# Side-chain swaps in a nanobody against a BrnT family toxin

Our target is a BrnT family toxin from an unclassified Treponema.

Here is its sequence: MTRVFEFDPEKDAINWQKHGIHLSTAALIFNDPMRIERRDDSEGNTSGEERRQTLGKAGKVLFVVYTERGEITRLIMARPATGQEKRSYYGNDPNNAGSWTKAD

And here is the starting nanobody, numbered straight along the chain rather than by an antibody scheme: EVQLVESGGGVVQPGGSLRLSCAASGFTLSDSYMYWYRQAAGIERELIAYITPNGVTAYVDSVKGRFTISRDNSENTMYLQMNSLRAEDTGLYYCARGNITANGRFPFDDDYAHWGQGTLVTVSS

Predicted complex (target, then binder):
């Protein structure tokens, strides 16, 4: 299945400077069968676009914020996962405090 | 056929300068994301700089202020000007093409990047 991605080139440059991650590299986590996700219900999500947060592995576990625009996946930011996020990804959070679900 | 040929590597003393070239054929260099990577012995390739079709540049902190990426569209060639070279800059330098549009859109495929063969930079006293 060929997924099409996009990102804002200027925001990607900022993301790489800040987090060391080029967003085209972050797209690799979408091939991770263990990827988990949740809806981004943060207060800052007032744009009218439904954002999602996802954890997946591409060498290391990454935290990625994205949205879907039809068949296009728009990548908004990516960073290395925190310790707590890695615990969620590896199944070491028995209460599922972050409300993560398997993405597919 | 897409081809990338790096040149300009060599041996320089610490504090010296070197200009690498990446000659491209089979595509218009200014229409693509173009990358510089380096690889030191025993370490995975590291992305150190890139330039987008619209001219946006980015650099890893370790080279920012010392290295400058540029291109000459009439020669279909990208450059990396390396100043104030340090021993840790020693490595094999690669250019690469990313099949990503000016608007950051790409079909995800593991084979979307094309690589050159590399040019060796050695910084030693």
């Amino acid at each position: 299945m060929t997924r099409v991605f996009e990102f804002d080139p200027e925001k990607d440059a900022i993301n790489w400077q800040k987090h060391g991650i080029h967003l085209s590299t972050a797209a690799l986590i979408f091939n991770d069968p263990m990827r988990i996700e949740r809806r981004d219900d943060s207060e800052g999500n007032t744009s009218g676009e439904e954002r999602r947060q996802t954890l997946g592995k591409a060498g290391k576990v990454l935290f990625v914020v994205y949205t879907e625009r039809g068949e296009i996946t728009r990548l908004i930011m990516a960073r290395p996962a925190t310790g707590q996020e890695k615990r969620s990804y590896y199944g070491n959070d028995p209460n599922n405090a972050g409300s993560w679900t398997k993405a597919d | 056929e897409v081809q990338l040929v790096e040149s300009g590597g060599g041996v320089v003393q610490p504090g010296g300068s070197l200009r690498l070239s990446c000659a491209a054929s089979g595509f218009t260099l200014s229409d693509s994301y173009m990358y510089w990577y380096r690889q030191a012995a025993g370490i995975e390739r590291e992305l150190i700089a890139y330039i987008t079709p619209n001219g946006v540049t980015a650099y890893v902190d370790s080279v920012k202020g010392r290295f400058t990426i540029s291109r000459d569209n009439s020669e279909n060639t990208m450059y990396l000007q390396m100043n104030s070279l340090r021993a840790e800059d020693t490595g094999l330098y690669y250019c690469a093409r990313g099949n990503i549009t000016a608007n950051g859109r790409f079909p995800f495929d593991d084979d979307y990047a094309h690589w050159g063969q590399g040019t060796l930079v050695t910084v030693s006293s």

Every structure and every verdict on binding here comes from computation, with no experiment behind it.

## 1. F106I

Let's begin in the binder's CDR3 with F106I. Phe106 sits against the target's Phe5, Phe7, Ser24 and Ala27, and its backbone hydrogen-bonds to that of Phe5.

Computed binding goes down sharply, so the starting design remains the running best. The variant has no reliable pose to inspect, but a short, branched isoleucine probably cannot cover this aromatic patch as a flat ring does.

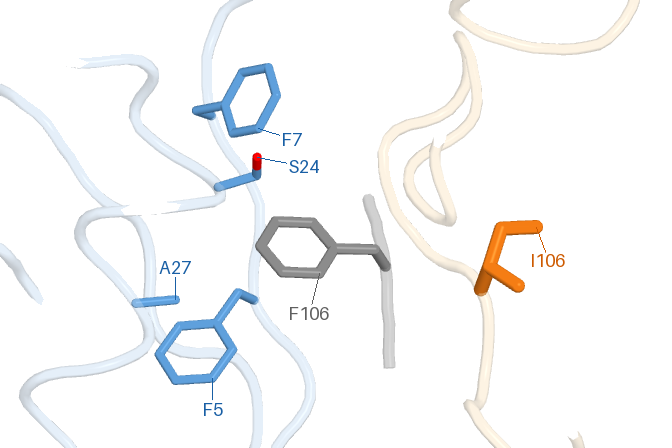
F106I by the target's Phe5, Phe7, Ser24 and Ala27, with the old side chain gray, the new one orange and target residues blue. Here and below, any dashes link polar atoms that lie close in one sampled model; the text counts only contacts that most of the models share.

## 2. F106M

With F106M, we trade that same ring, nestled against the target's Phe5 and Phe7, for a flexible hydrophobic chain.

This variant is predicted to bind far more weakly, and its placement is uncertain. Hydrophobicity alone seems insufficient here, which suggests that the ring's shape and rigidity matter.

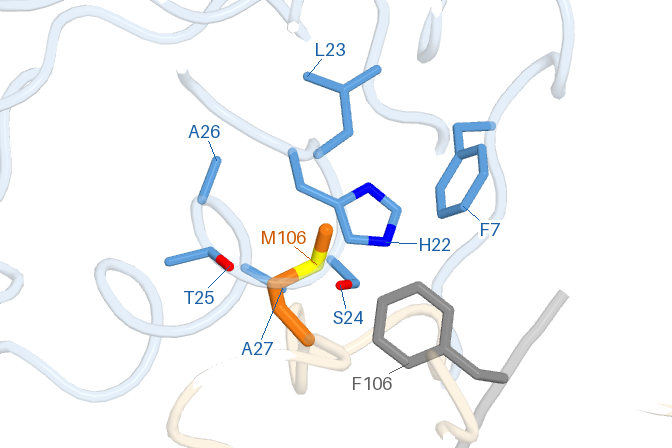
F106M among the target's Phe7, His22, Ser24 and Ala27.

## 3. Y35F and Y59H

Now take two swaps together. Y35F removes the hydroxyl from CDR1's Tyr35, which touches and hydrogen-bonds to the target's His22. Y59H changes a CDR2 residue that only grazes the target's Trp16 and Gln17.

The modelled interaction gets much weaker, with no dependable pose. Losing the hydrogen bond to His22 is a plausible cause, but we cannot separate the two swaps.

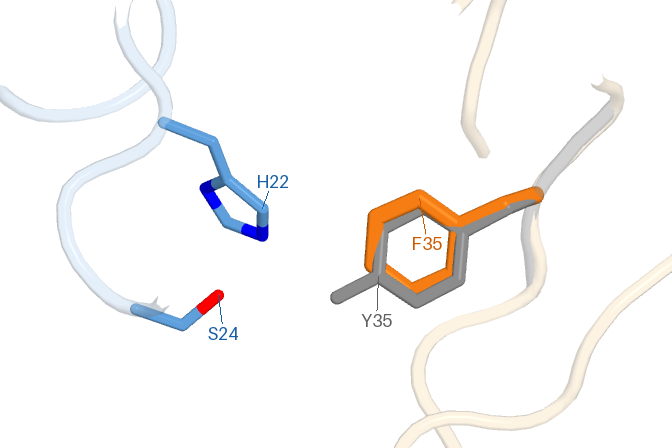
Y35F beside the target's His22 and Ser24.

## 4. F108Q

Back in CDR3, F108Q puts an amide in place of a ring. Phe108 contacts the target's Phe5, Ala27, Leu28 and Asn31, and shares a backbone hydrogen bond with Arg3.

Computed binding goes up, and this becomes the running best. Gln108 keeps the backbone bond, lies against the target's Arg3, Phe5 and Asn31, and hydrogen-bonds to Asn31 and the Phe30 backbone. In this design, those polar bonds appear to outweigh the lost packing on Ala27 and Leu28, and a lost contact between the binder's Arg105 and the target's Val4.

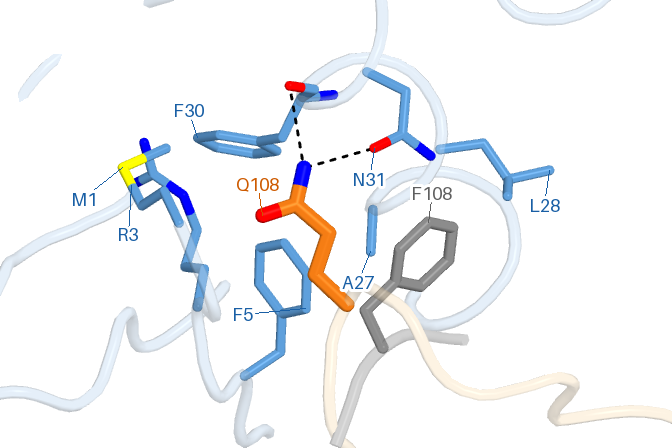
F108Q with the target's Arg3, Phe5, Ala27, Leu28, Phe30 and Asn31.

## 5. N54G and Q108F

N54G removes a CDR2 side chain that has no lasting contact with the target. Alongside it, Q108F restores the ring where Gln108 bonds to the target's Phe30 and Asn31.

Predicted binding falls steeply, no clear pose emerges, and we keep Gln108. Notice that this variant is simply the starting design plus N54G. That casts suspicion on the glycine, which may loosen CDR2, though direct contacts offer no explanation.

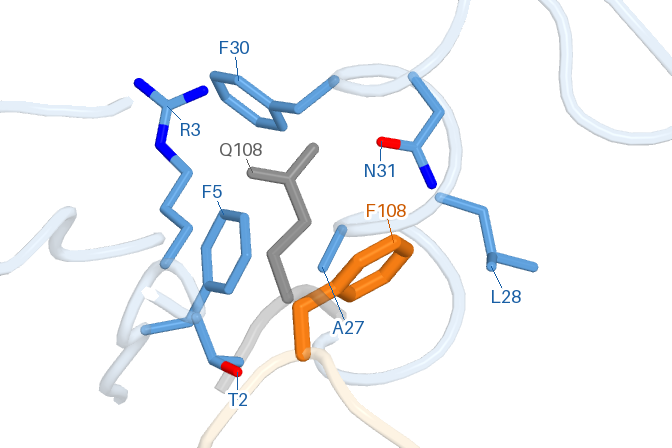
Q108F near the target's Arg3, Phe5, Phe30 and Asn31.

## 6. Y59W

Y59W enlarges an aromatic residue in CDR2. In the running best, Tyr59 uses its backbone to hydrogen-bond to the target's Gln17.

The result is a much weaker modelled interaction, without a trustworthy pose. Tryptophan could make the same backbone bond, so that contact doesn't explain the loss. Perhaps the tyrosine helps hold the binder's own surface in shape.

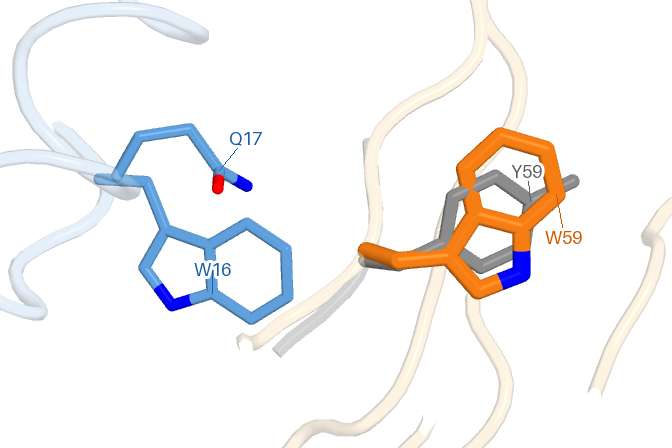
Y59W next to the target's Trp16 and Gln17.

## 7. Y50W

Consider the same exchange elsewhere in CDR2, Y50W. Tyr50 leans on the target's Trp16 and His22 while hydrogen-bonding to Asp12 and the backbone of Ala13.

Computed binding drops a long way, and the binder cannot be placed with confidence. Tryptophan is bulkier and has no hydroxyl, so it probably cannot reproduce the tyrosine's polar contacts.

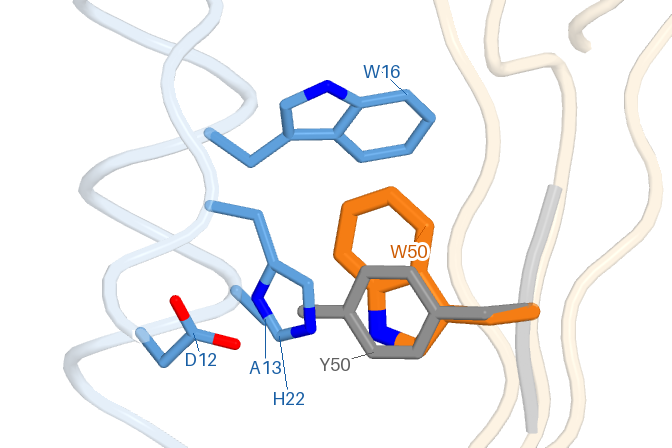
Y50W amid the target's Asp12, Ala13, Trp16 and His22.

## 8. Q108W

Q108W brings a large ring system to the spot where the binder's Gln108 meets the target's Arg3, Phe5, Phe30 and Asn31.

The variant is predicted to bind much more weakly, and its pose is unresolved. Both glutamine and phenylalanine have fitted here, so tryptophan may simply be too big.

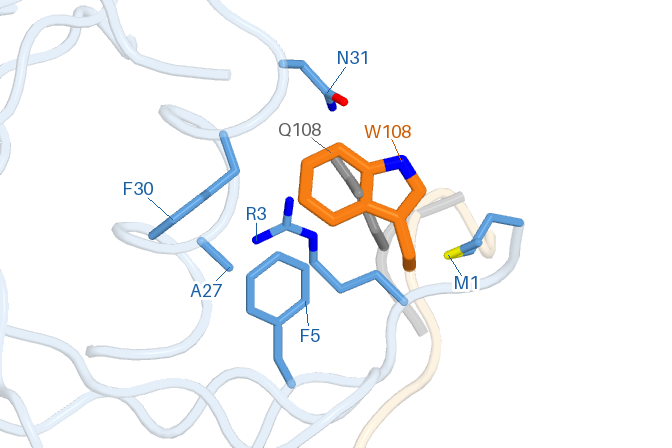
Q108W by the target's Arg3, Phe5, Phe30 and Asn31.

## 9. V56I and P107R

Here we change two loops at once. V56I lengthens a CDR2 residue that just brushes the target's Ala13, and P107R replaces a CDR3 proline in faint contact with the target's Arg3 and Val4.

The modelled interaction gets much stronger, and both swaps enter the running best. Ile56 now rests on the target's Pro9 and Glu10, and Arg107 on its Val4, although the binder's Gln108 loses its bond to Phe30. Firmer packing at two loosely engaged positions is the likely reason, but we can't say how the credit divides.

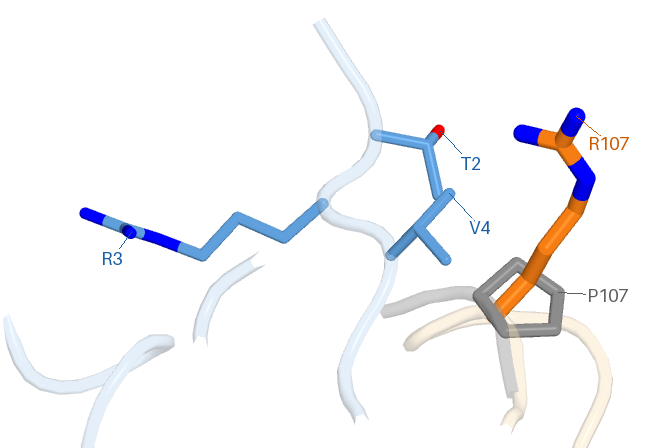
P107R alongside the target's Thr2, Arg3 and Val4.

## 10. Y50W

What does Y50W do in this new background? The binder's Tyr50 still hydrogen-bonds to the target's Asp12 and Ala13 backbone, and still lies against Trp16.

Computed binding again goes far down. This time we can see the contacts: Trp50 touches the target's Trp16 and His22 but makes neither hydrogen bond. That supports the idea that aromatic packing cannot substitute for the hydroxyl.

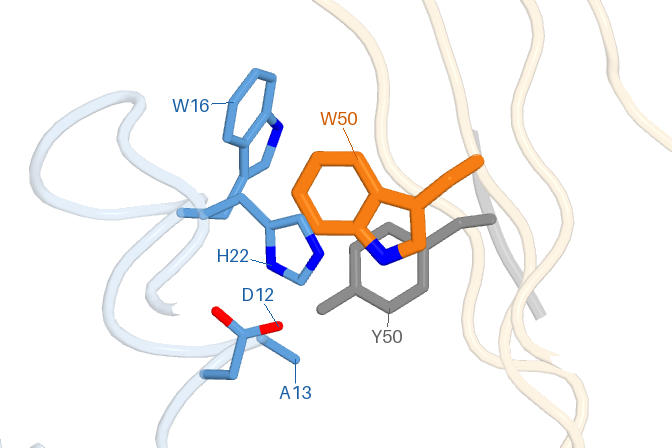
Y50W with the target's Asp12, Ala13, Trp16 and His22.

## 11. Y33R

Over in CDR1, Y33R puts a positive charge where Tyr33 presses against the target's Phe7 and His22.

We get far weaker predicted binding and no settled pose. A flexible, charged side chain is presumably a poor replacement for a ring that packs with two other rings.

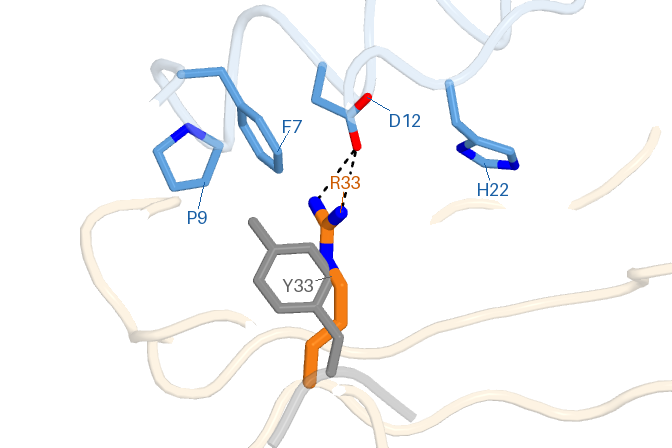
Y33R near the target's Phe7, Pro9, Asp12 and His22.

## 12. R107K

R107K keeps the positive charge but changes the group carrying it, at the point where the binder's Arg107 lies on the target's Val4.

Computed binding is essentially unchanged, and Arg107 stays. Lys107 only skims the target's Thr2, Arg3 and Val4, so arginine's closer packing on Val4 seems dispensable.

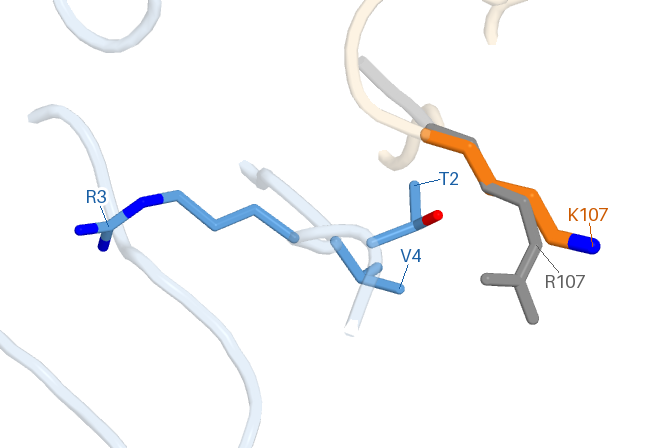
R107K beside the target's Thr2, Arg3 and Val4.

## 13. I100F and F106D

Both of these swaps are in CDR3. I100F enlarges a residue touching the target's Phe7, while F106D puts an acid in place of the ring against the target's Phe5, Phe7, Ser24 and Ala27.

The modelled interaction weakens greatly, leaving no credible pose. Burying a charge on this largely nonpolar patch is probably costly, though the extra bulk at position 100 could also contribute.

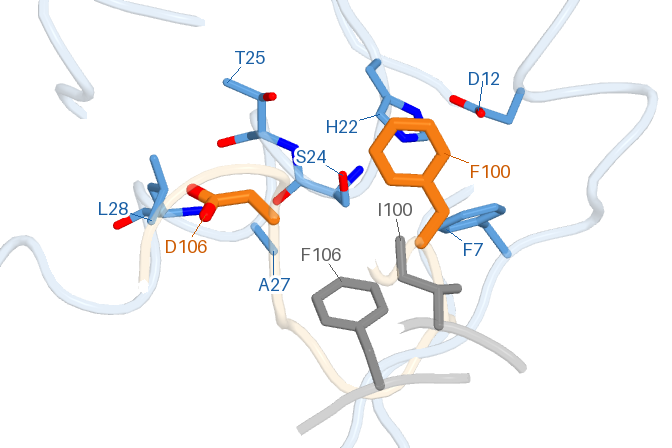
I100F and F106D among the target's Phe7, His22, Ser24 and Ala27.

## 14. Y33D

With Y33D, a short, negative side chain replaces the binder's ring next to the target's Phe7 and His22.

This one is predicted to bind far more weakly, and its position on the target is unclear. Charges of both signs have now fared badly here, which points to loss of the ring as the likely common cause.

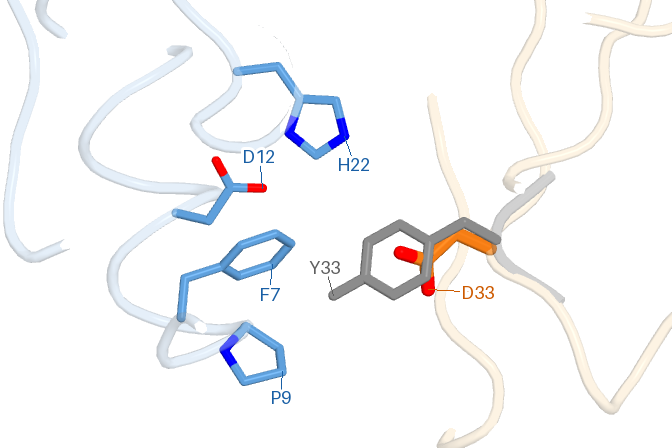
Y33D by the target's Phe7, Pro9, Asp12 and His22.

## 15. I100L

I100L moves a branch along the side chain without changing its size. The binder's Ile100 has the target's Phe7 as its partner.

Computed binding goes down steeply, and there is no firm pose from which to read contacts. Shape seems to matter: isoleucine's branch near the backbone may set the fit against Phe7 or steady CDR3.

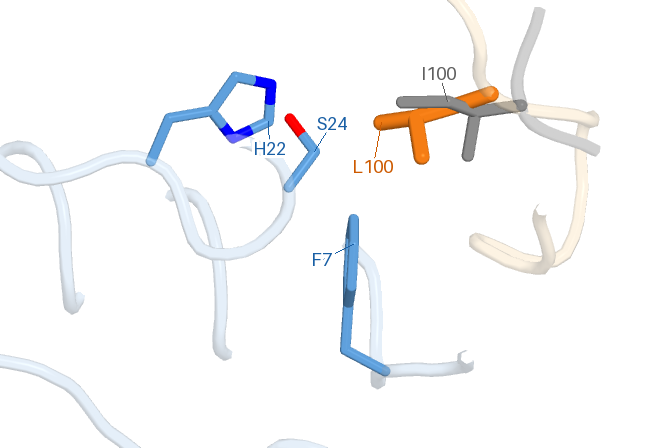
I100L with the target's Phe7, His22 and Ser24.

## 16. D109Y

Further along CDR3, D109Y replaces an aspartate that makes no consistent contact with the target.

Predicted binding holds about level, so we leave this swap behind. Tyr109 reaches the target's Asn31, and the binder's Gln108 regains its bond to the Phe30 backbone, but Tyr50 loses its bond to the target's Ala13. These changes may cancel, or each may count for little.

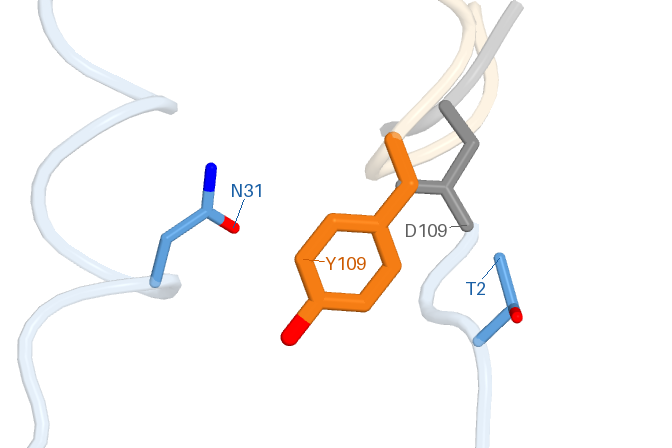
D109Y near the target's Thr2 and Asn31.

## 17. I100Y

I100Y offers the target's Phe7 an aromatic neighbor in place of the binder's Ile100.

The modelled interaction becomes far weaker, and no convincing pose appears. Taken with the leucine result, this suggests a snug site that suits isoleucine's particular shape.

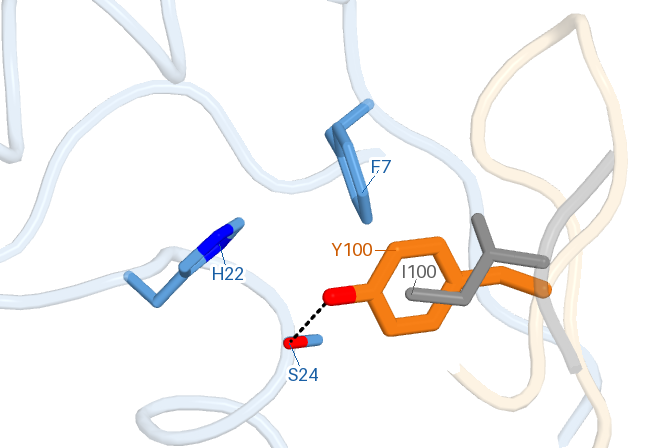
I100Y next to the target's Phe7, His22 and Ser24.

## 18. Y33S and F106K

Y33S shrinks the binder residue that touches the target's Phe7 and His22. F106K puts a lysine where the binder meets the target's Phe5, Phe7, Ser24 and Ala27.

Computed binding falls heavily, with the pose left in doubt. The pair removes two rings from around Phe7, and either loss could be responsible.

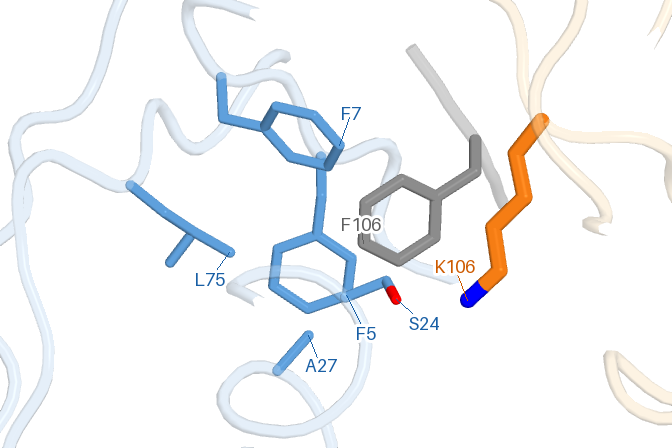
F106K amid the target's Phe5, Phe7, Ser24, Ala27 and Leu75.

## 19. Q108F

Now we apply Q108F alone to the running best. The binder's Gln108 contacts the target's Arg3, Phe5 and Asn31, with hydrogen bonds to Asn31 and the Arg3 backbone.

The variant is predicted to bind more tightly and becomes the running best. Phe108 gives up those bonds and settles on the target's Phe5, Ala27 and Leu28. The binder's Tyr112 gains a hydrogen bond to the target's Ser24, while Tyr50 loses its bond to the target's Ala13.

So the preference we saw in variant 4 has reversed. The backgrounds differ only by Ile56 and Arg107, and perhaps replacing the neighboring proline lets the loop seat the ring better.

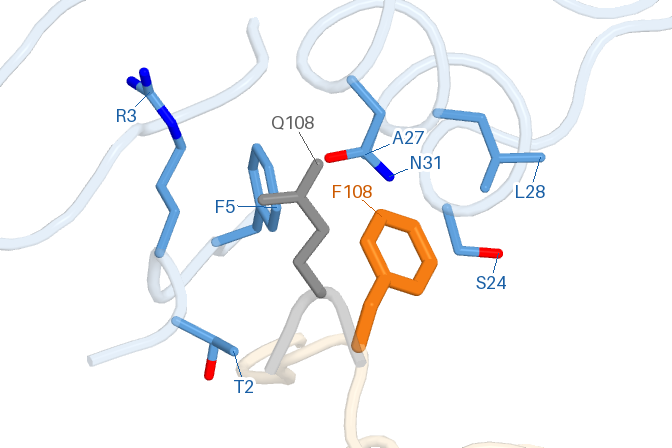
Q108F with the target's Phe5, Ser24, Ala27, Leu28 and Asn31.

## What this target wants from a binder

Variant 19 is the best design overall, and here is its sequence: EVQLVESGGGVVQPGGSLRLSCAASGFTLSDSYMYWYRQAAGIERELIAYITPNGITAYVDSVKGRFTISRDNSENTMYLQMNSLRAEDTGLYYCARGNITANGRFRFDDDYAHWGQGTLVTVSS

It has a confidently modelled interface and is predicted to bind far more tightly than the start. Since position 108 has returned to phenylalanine, the only net swaps are V56I and P107R.

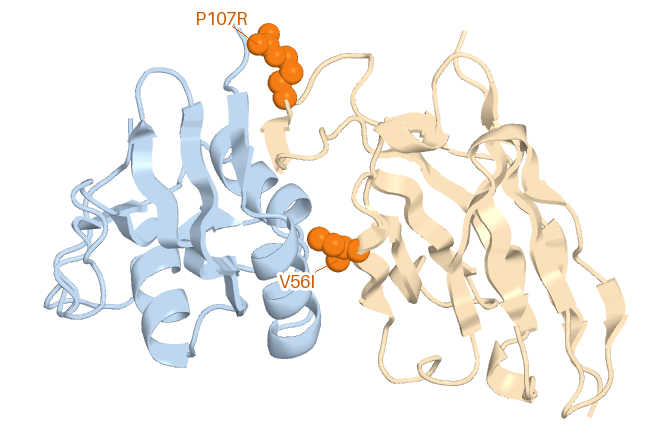
The whole final complex, with the target pale blue, the binder pale orange and the side chains changed by V56I and P107R as orange spheres.

So what should we take away? The predictions favor closely fitted packing around the target's Phe5, Phe7 and His22. The binder supplies it with rings at Phe106 and Tyr33 and with the specific branching of Ile100. Its Gly104 and Phe106 also pair with the target's backbone, and Arg105 forms a salt bridge with the target's Glu6.

Around the target's Trp16, the models place the binder's Leu47, Tyr50, Ala58 and Val60. They favor tyrosine at 50, apparently for its bond to the target's Asp12. The binder's Tyr35 may serve His22 similarly, though no variant isolates it.

The predicted gains come from positions flanking this core: isoleucine at 56 together with arginine at 107, where lysine does about as well. With Ile56 and Arg107 in place, phenylalanine is favored over glutamine at 108, so a swap is worth revisiting once its neighbors change.

Finally, the predictions argue against charges at binder position 33, nonaromatic residues at 106, leucine or tyrosine at 100, tryptophan at 50, 59 or 108, and probably glycine at 54.